# Fitting a helical minibinder to an acidic OB-fold surface

The surface our binder covers is a patch of strands and loops, rich in aspartate and glutamate, with a histidine on one loop and a tryptophan on another. It belongs to an OB-fold domain-containing protein from the bacterium Actinobacillus.

Here is the target: MKKVLVLTTLLSLSATSVANFEGPAAQQGGFSGEGTKTPPTSVAQALEAWDDAPVKLTGYITKQIDHDEFYFKDASGEIKIEVEDHAWNGQNVTPKDKITIEGKVDKNDWGKSSIDVYSIKK

And here is our starting minibinder, 77 residues long: SNAEMVRLTRGTLTEKETNLRLKETLEERYELEGSPEGIRRANKLRKMIAGVRKKIAKKRKALAMYEAAAAAEAANQ

In silico complex, binder last:
């Protein structure tokens, strides 16, 4: 079944090939957000954030690595999390549960970012 | 099961300890180089080393808890 549904692929490419040049978003220079670091609100942003950056992300736990290490996923990507025992707060979380985690970015593993999670809410 | 958590936790602990030794070796080499760039890299590694050591300590404590639970289960077999 090799339907080169190239046209479908081209539709995807045309969505990405729309001239997505975004001139300097701050070309007005009006608001002095300069120097302001915006905390991550997505996994993709958390992967690029600074060490100890506070995060509040919503998504799903998709896999357990060991007692306190898991993979967490949202629409933007997947990141390893390390969950403090008290963060569960008596909650029973399954991979089908959409949860909000609060924590901080940890960059202590060779540029690999993870999140130290201290709060989970369903 | 507790026995499964022991095996998984030993695995991740061994991985973290191996990565820690690599970081410690590199930190020492950069410090011995003594160049400004070497010293800057050594300082960055010291922060990483401190963070990994804390996580290793927490994971060793969890491992001891699972080992005790697994031993109690085996004694009831």

Every structure and binding effect we discuss is computed, and none has been measured.

Two binder helices meet this surface. The binder's K16, K47, K55 and K59 form salt bridges with target carboxylates, while its L8 and T12 rest on target D66. Binder M5, A62 and Y66 meet target H67, and binder K23, L26 and L45 lie against target W110. We make each variant from the best design so far, called the reference, and every substitution is in the binder.

## 1. K55→R, K58→H and Y66→R

We begin on helix 2, where K55→R, K58→H and Y66→R are predicted to impair binding severely. In the reference, K55 bridges to target E82, D106 and D116, Y66 hydrogen-bonds to target H67, and K58 grazes target E84. The variant cannot be placed reliably, and we cannot separate the substitutions, so we keep the starting design.

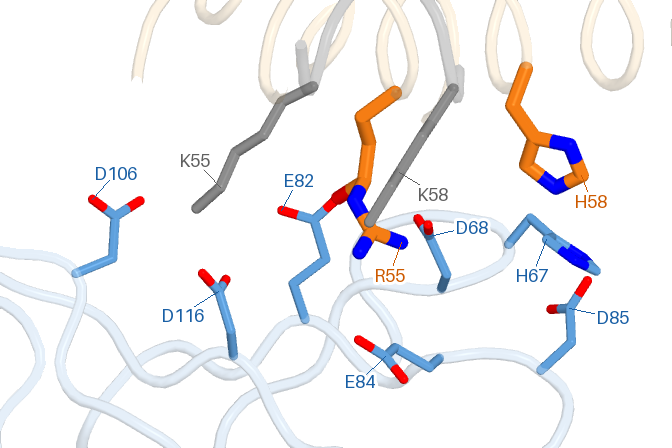
K55→R and K58→H near target E82, E84, D106 and D116, with old side chains gray, new ones orange and target residues blue. Throughout, dashed lines are the polar contacts of just the one model drawn; the text counts only contacts that most of the models share.

## 2. L22→I and K55→E

With L22→I and K55→E, predicted affinity falls sharply. L22 only brushes target W110 in the reference, whereas glutamate at 55 would bring negative charge into a cluster of target carboxylates. Repulsion is a plausible cause, though we have no dependable complex to inspect.

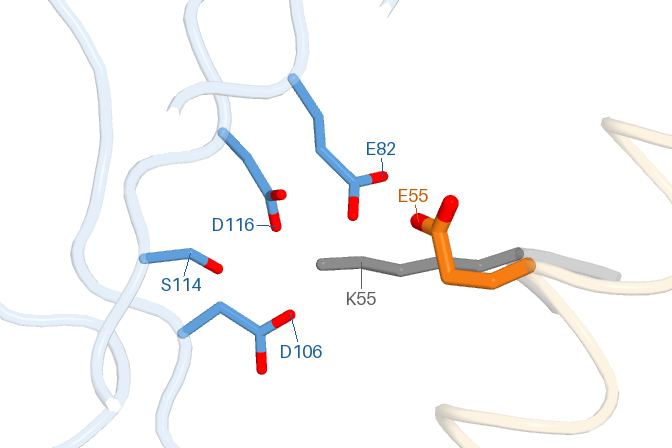
K55→E laid onto the reference pose, with target E82, D106, S114 and D116.

## 3. L22→M, K23→A and V52→L

Together, L22→M, K23→A and V52→L are predicted to improve binding. On helix 1, M22 settles against target W110, which leucine hardly reaches, and A23 keeps its predecessor's contact with that ring. On helix 2, L52 gives up valine's faint touch on target N108. Flexible methionine and small, uncharged alanine may suit the indole better, although no substitution is isolated here. We carry all three into the new reference.

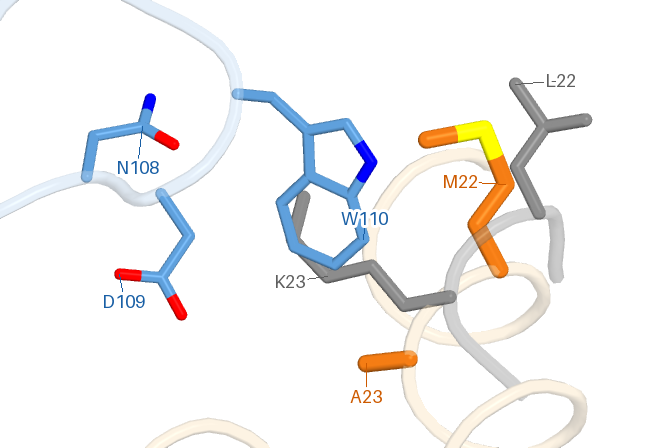
K23→A and L22→M beside target N108, D109 and W110.

## 4. A23→L and K55→R

The pair A23→L and K55→R is predicted to be strongly deleterious. Yet L23 still meets target W110, and R55 retains the salt bridges to target E82, D106 and D116. The visible loss is binder M48's packing against W110, a feature of the current reference. Leucine may crowd that site, or arginine may fit the acidic cluster less well, but the contacts do not fully explain so large a drop.

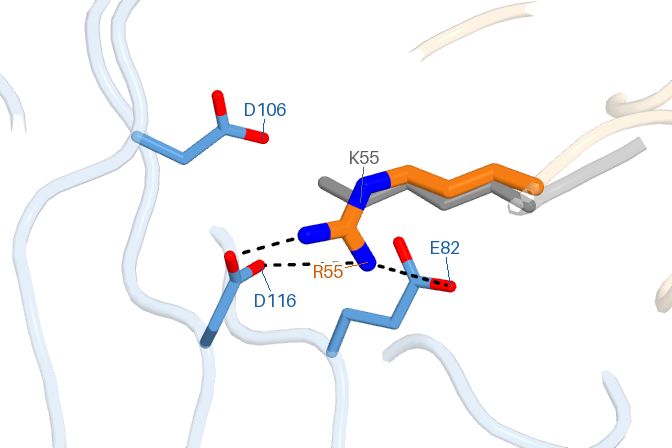
K55→R among target E82, D106 and D116.

## 5. T9→N and K55→Y

Predicted affinity falls steeply with T9→N and K55→Y. Tyrosine trades lysine's salt bridges for hydrogen bonds to target E69 and K80, while position 9 stays marginal. The binder shifts, and its L8 and T12 leave target D66. New contacts appear, including a bridge from binder K16 to target D109, but they apparently cannot make up the loss.

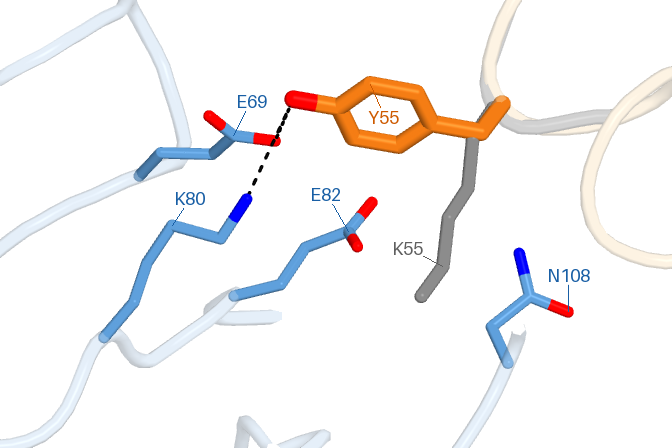
K55→Y with target E69, K80, E82 and N108, the old binder laid onto the new pose.

## 6. L8→Q and A23→K

On helix 1, L8→Q and A23→K are predicted to be very harmful. Q8 still lies against target D66 and K23 against target W110, but binder M48 loses its contact with the tryptophan. That also happens with leucine at 23, suggesting that alanine leaves room for its neighbours. The greater polarity at position 8 may carry its own cost.

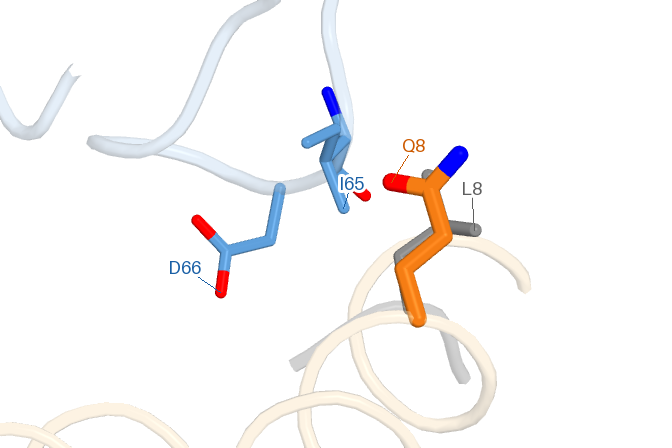
L8→Q next to target I65 and D66.

## 7. T9→K and K55→G

Combining T9→K with K55→G is predicted to impair binding greatly, and no trustworthy pose emerges. Glycine removes the side chain that reaches target E82, D106 and D116, and it tends to destabilize helices. A lysine added on the other helix does not compensate, so the location of the charge probably matters.

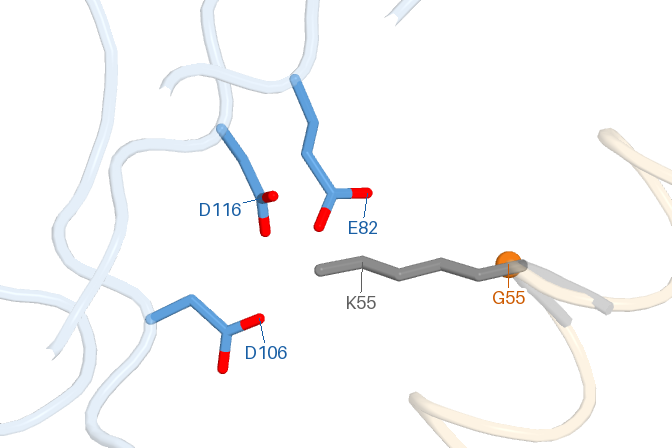
K55→G superimposed on the reference pose, with target E82, D106 and D116.

## 8. L8→S and K55→V

When we introduce L8→S and K55→V, predicted affinity falls a long way. Serine gives up the packing on target D66 and only skims target I65, while the short, uncharged valine finds no lasting partner. Binder E15 gains a bridge to target K80, but binder K47 loses its bridge to target D51. Both substitutions remove contacts, so both may contribute.

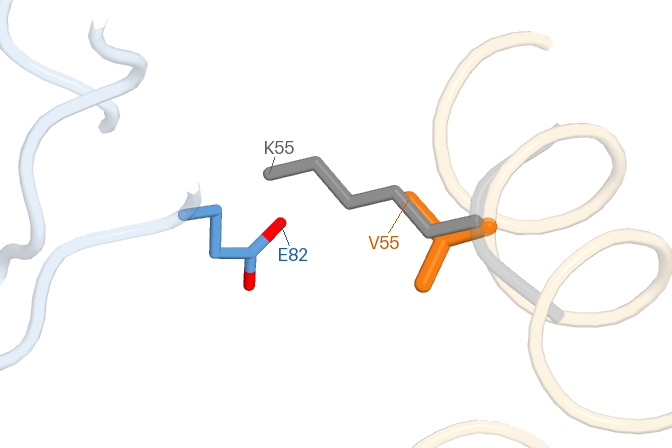
K55→V near target E82, with the old binder superimposed on the new pose.

## 9. K16→R and K59→D

K16→R with K59→D is predicted to be highly deleterious. In the reference, K16 pairs with target E69 and E82, and K59 with target D66, D68 and E69. Arginine preserves the charge, whereas aspartate reverses it. That makes position 59 the likelier cause, but the variant has no reliable pose and neither change is tested alone.

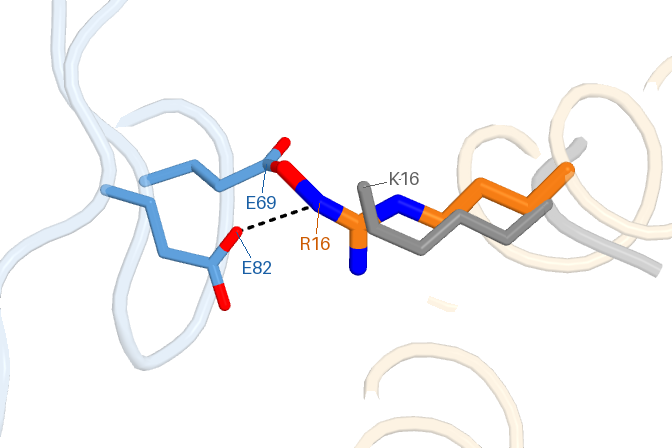
K16→R beside target E69 and E82.

## 10. K16→L and M22→I

A large fall in predicted affinity follows K16→L and M22→I. Leucine cannot reproduce lysine's salt bridges to target E69 and E82, and branched isoleucine may follow the surface of target W110 less easily than methionine. We infer this from the reference, because the variant's placement is uncertain.

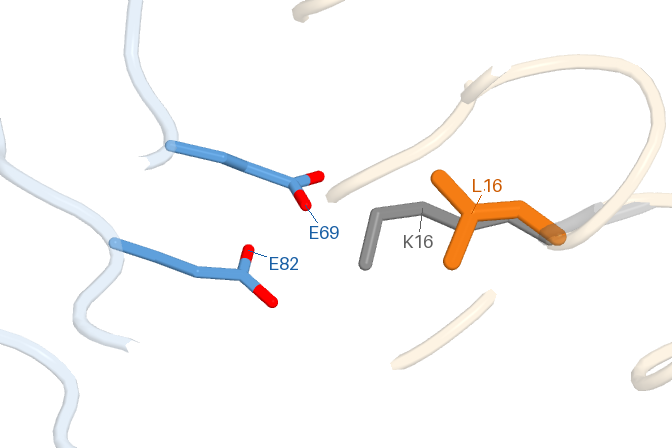
K16→L laid onto the reference pose, with target E69 and E82.

## 11. L8→F and K47→N

The substitutions L8→F and K47→N are predicted to be harmful. Phenylalanine rests on target D66 as leucine does, gaining no new partner for its bulk. On helix 2, asparagine loses the bridges that K47 makes to target D51 and D52, which offers the simplest explanation.

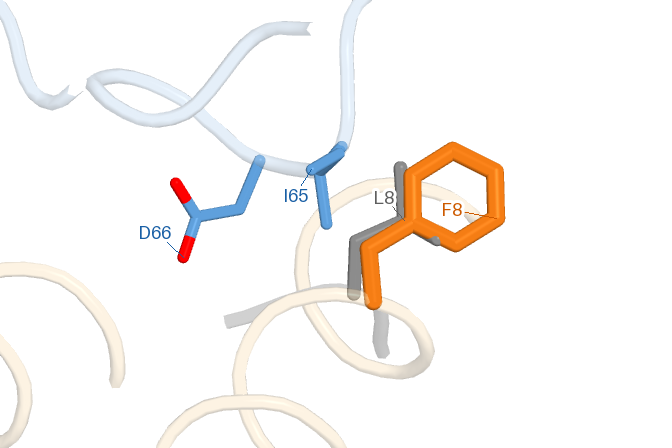
L8→F alongside target I65 and D66.

## 12. L8→Y, T12→L and K55→Y

Here L8→Y, T12→L and K55→Y are predicted to impair binding severely. Y8 moves onto target I65, and L12 lacks the hydroxyl that bonds to target D66. Y55 hydrogen-bonds to target E69 in place of lysine's salt bridges. As with the earlier tyrosine at 55, the binder shifts, this time pulling its K16 from target E69 and E82 and its K59 from target D68.

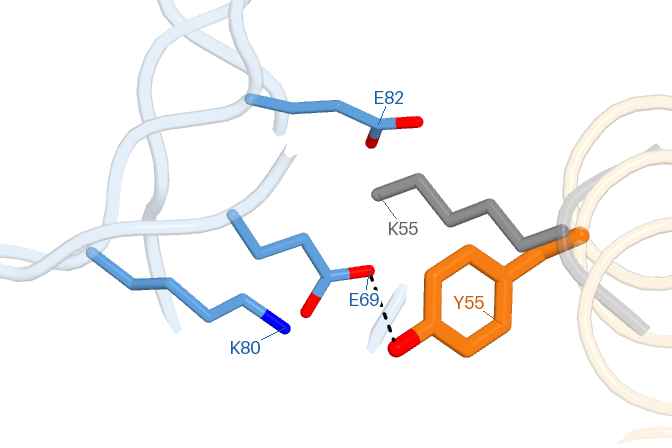
K55→Y with target E69, K80 and E82, the old binder overlaid on the new pose.

## 13. K16→L, K55→Q and A70→L

With K16→L, K55→Q and A70→L, predicted affinity falls heavily, and we get no credible complex. A70 has no stable target contact in the reference, so suspicion rests on the lysines, which both pair with target E82. Glutamine can hydrogen-bond, but neither it nor leucine offsets the target's negative charge.

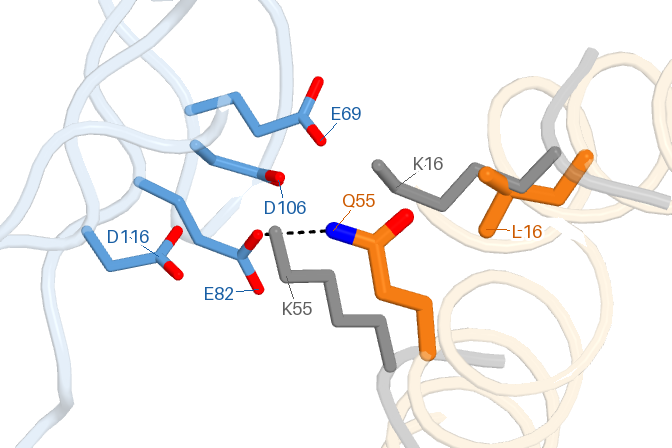
K55→Q and K16→L with target E69, E82, D106 and D116.

## 14. M48→D and A62→L

On helix 2, M48→D and A62→L are predicted to be beneficial. L62 offers target H67 more nonpolar surface than alanine does, and binder M5 gains packing on target D66 and H67. D48 looks less comfortable: it abandons target W110 and sits near the like charge of target D51, which loses its bridge to binder K47. Binder N19 picks up contact with W110, while binder Y66 loses its packing on H67. Leucine's benefit may simply outweigh aspartate's cost. Both enter the reference.

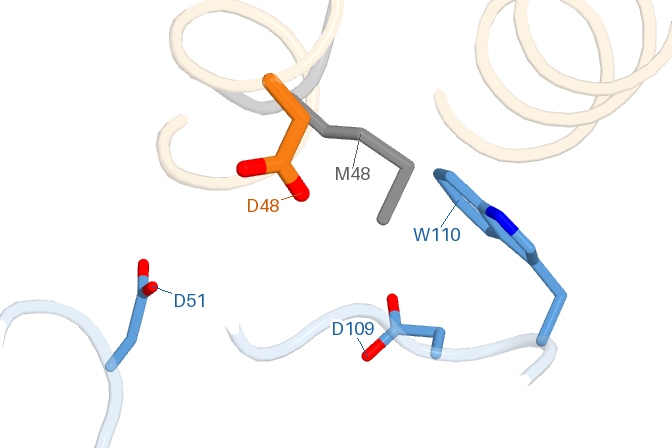
M48→D near target D51, D109 and W110.

## 15. T9→I and D48→M

Predicted affinity rises with T9→I and D48→M. Isoleucine lies against target D66, which threonine scarcely touches. Restoring methionine removes the negative charge beside target D51 and recovers packing on target W110. Around it, binder L45 replaces N19 at the tryptophan, and binder K47 takes over from K44 at D51. This fits the idea that aspartate is a burden, though either substitution could supply the gain. We keep both, along with L62.

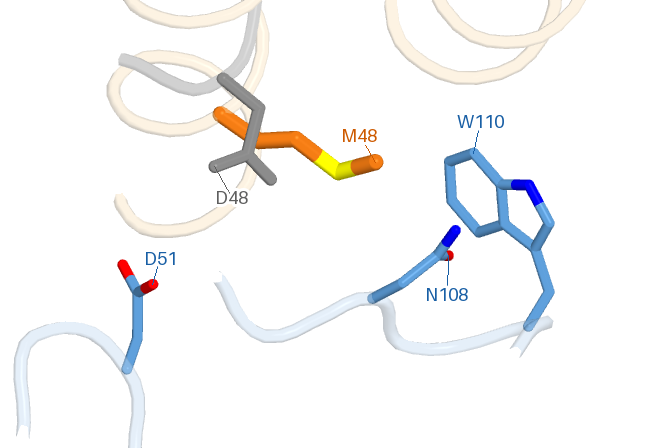
D48→M beside target D51, N108 and W110.

## 16. T12→N and K16→L

T12→N and K16→L together are predicted to be strongly deleterious. N12 hydrogen-bonds to target D66 and E69 but loses threonine's packing, and L16 has no steady partner. Binder K55 gains a bridge to target E69 and loses the one to target D106. Every variant with leucine at 16 fares poorly, which points toward the missing lysine.

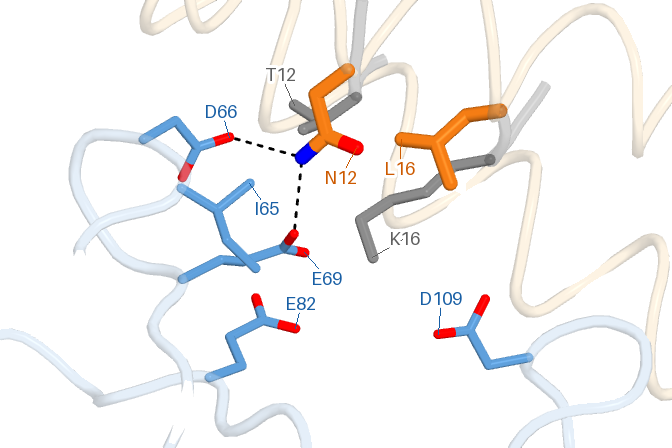
T12→N and K16→L with target D66, E69, E82 and D109.

## 17. I9→T, M22→E and L62→V

The combination of I9→T, M22→E and L62→V is predicted to impair binding. T9 keeps only a glancing contact with target D66, as does charged E22 with target W110. V62 still meets target H67, with a smaller side chain. Thinner nonpolar packing is a reasonable explanation, though we cannot divide the cost among the sites.

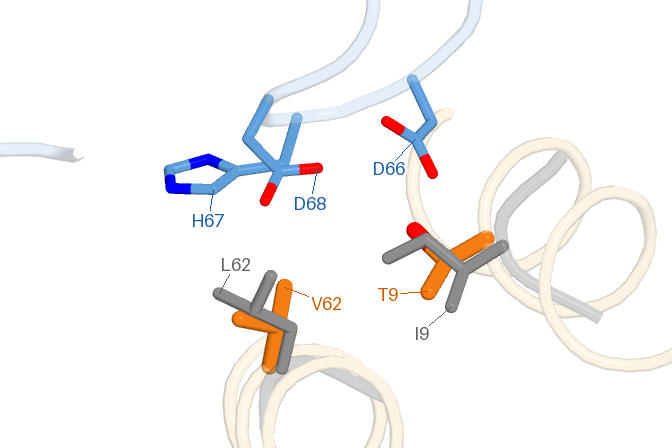
L62→V and I9→T near target D66, H67 and D68.

## 18. M5→S and M22→V

With M5→S and M22→V, predicted affinity falls. Serine loses methionine's contacts with target D66 and H67, while valine still reaches target W110. Position 5 shows the clearer loss, although the shorter side chain at 22 may also cover the ring less well.

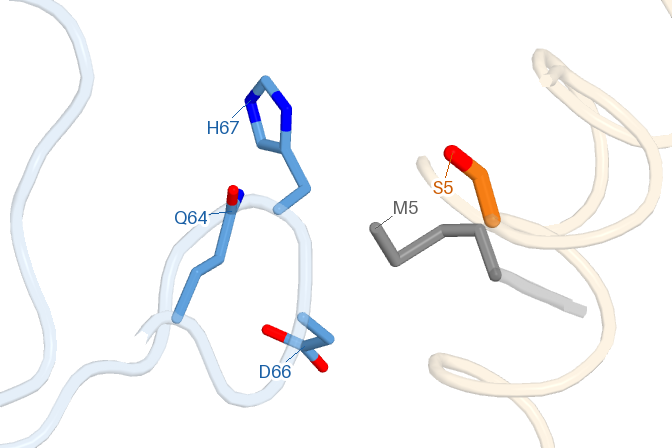
M5→S beside target Q64, D66 and H67.

## What this target wants from a binder

Our best design overall is variant 15, with predicted binding far better than at the start. It carries T9→I, L22→M, K23→A, V52→L and A62→L, with methionine restored at 48, and its interface is modelled with confidence.

Here is its sequence: SNAEMVRLIRGTLTEKETNLRMAETLEERYELEGSPEGIRRANKLRKMIAGLRKKIAKKRKLLAMYEAAAAAEAANQ

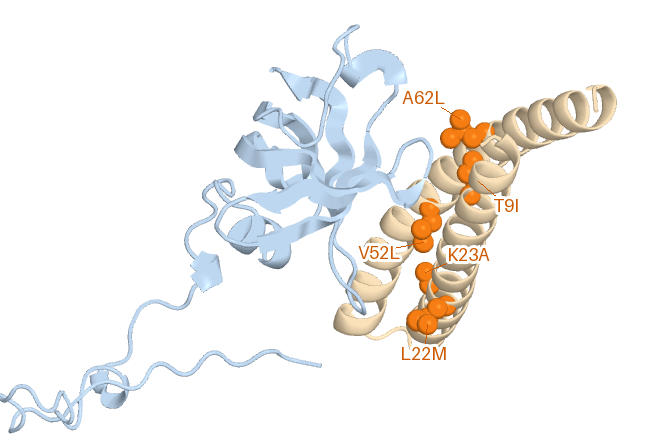
The whole final complex, with the target pale blue, the binder pale orange and side chains that differ from the start as orange spheres.

The predictions favor lysines placed precisely against the acidic surface. Binder K55 meets target E82, D106 and D116; binder K16 meets target E69 and E82; and binder K59 meets target D66, D68 and E69. Binder K47 adds bridges to target D51 and D52, and binder K58 pairs with target D68. Every variant replacing K55 or K16 is predicted to bind much more weakly, even with arginine, although each also carries other substitutions.

Around those charges, the predictions favor nonpolar packing. Target W110 suits the binder's M22, L26, L45 and M48, with a small alanine at 23. Target D66 and H67 suit the binder's M5, L8, I9 and L62, with hydrogen bonds from its T12 and Y66.

The predictions argue against neutralizing or reversing those lysines, enlarging position 23, or putting short or polar side chains where nonpolar ones cover the target. They favor keeping the salt bridges intact and filling out the packing on either side.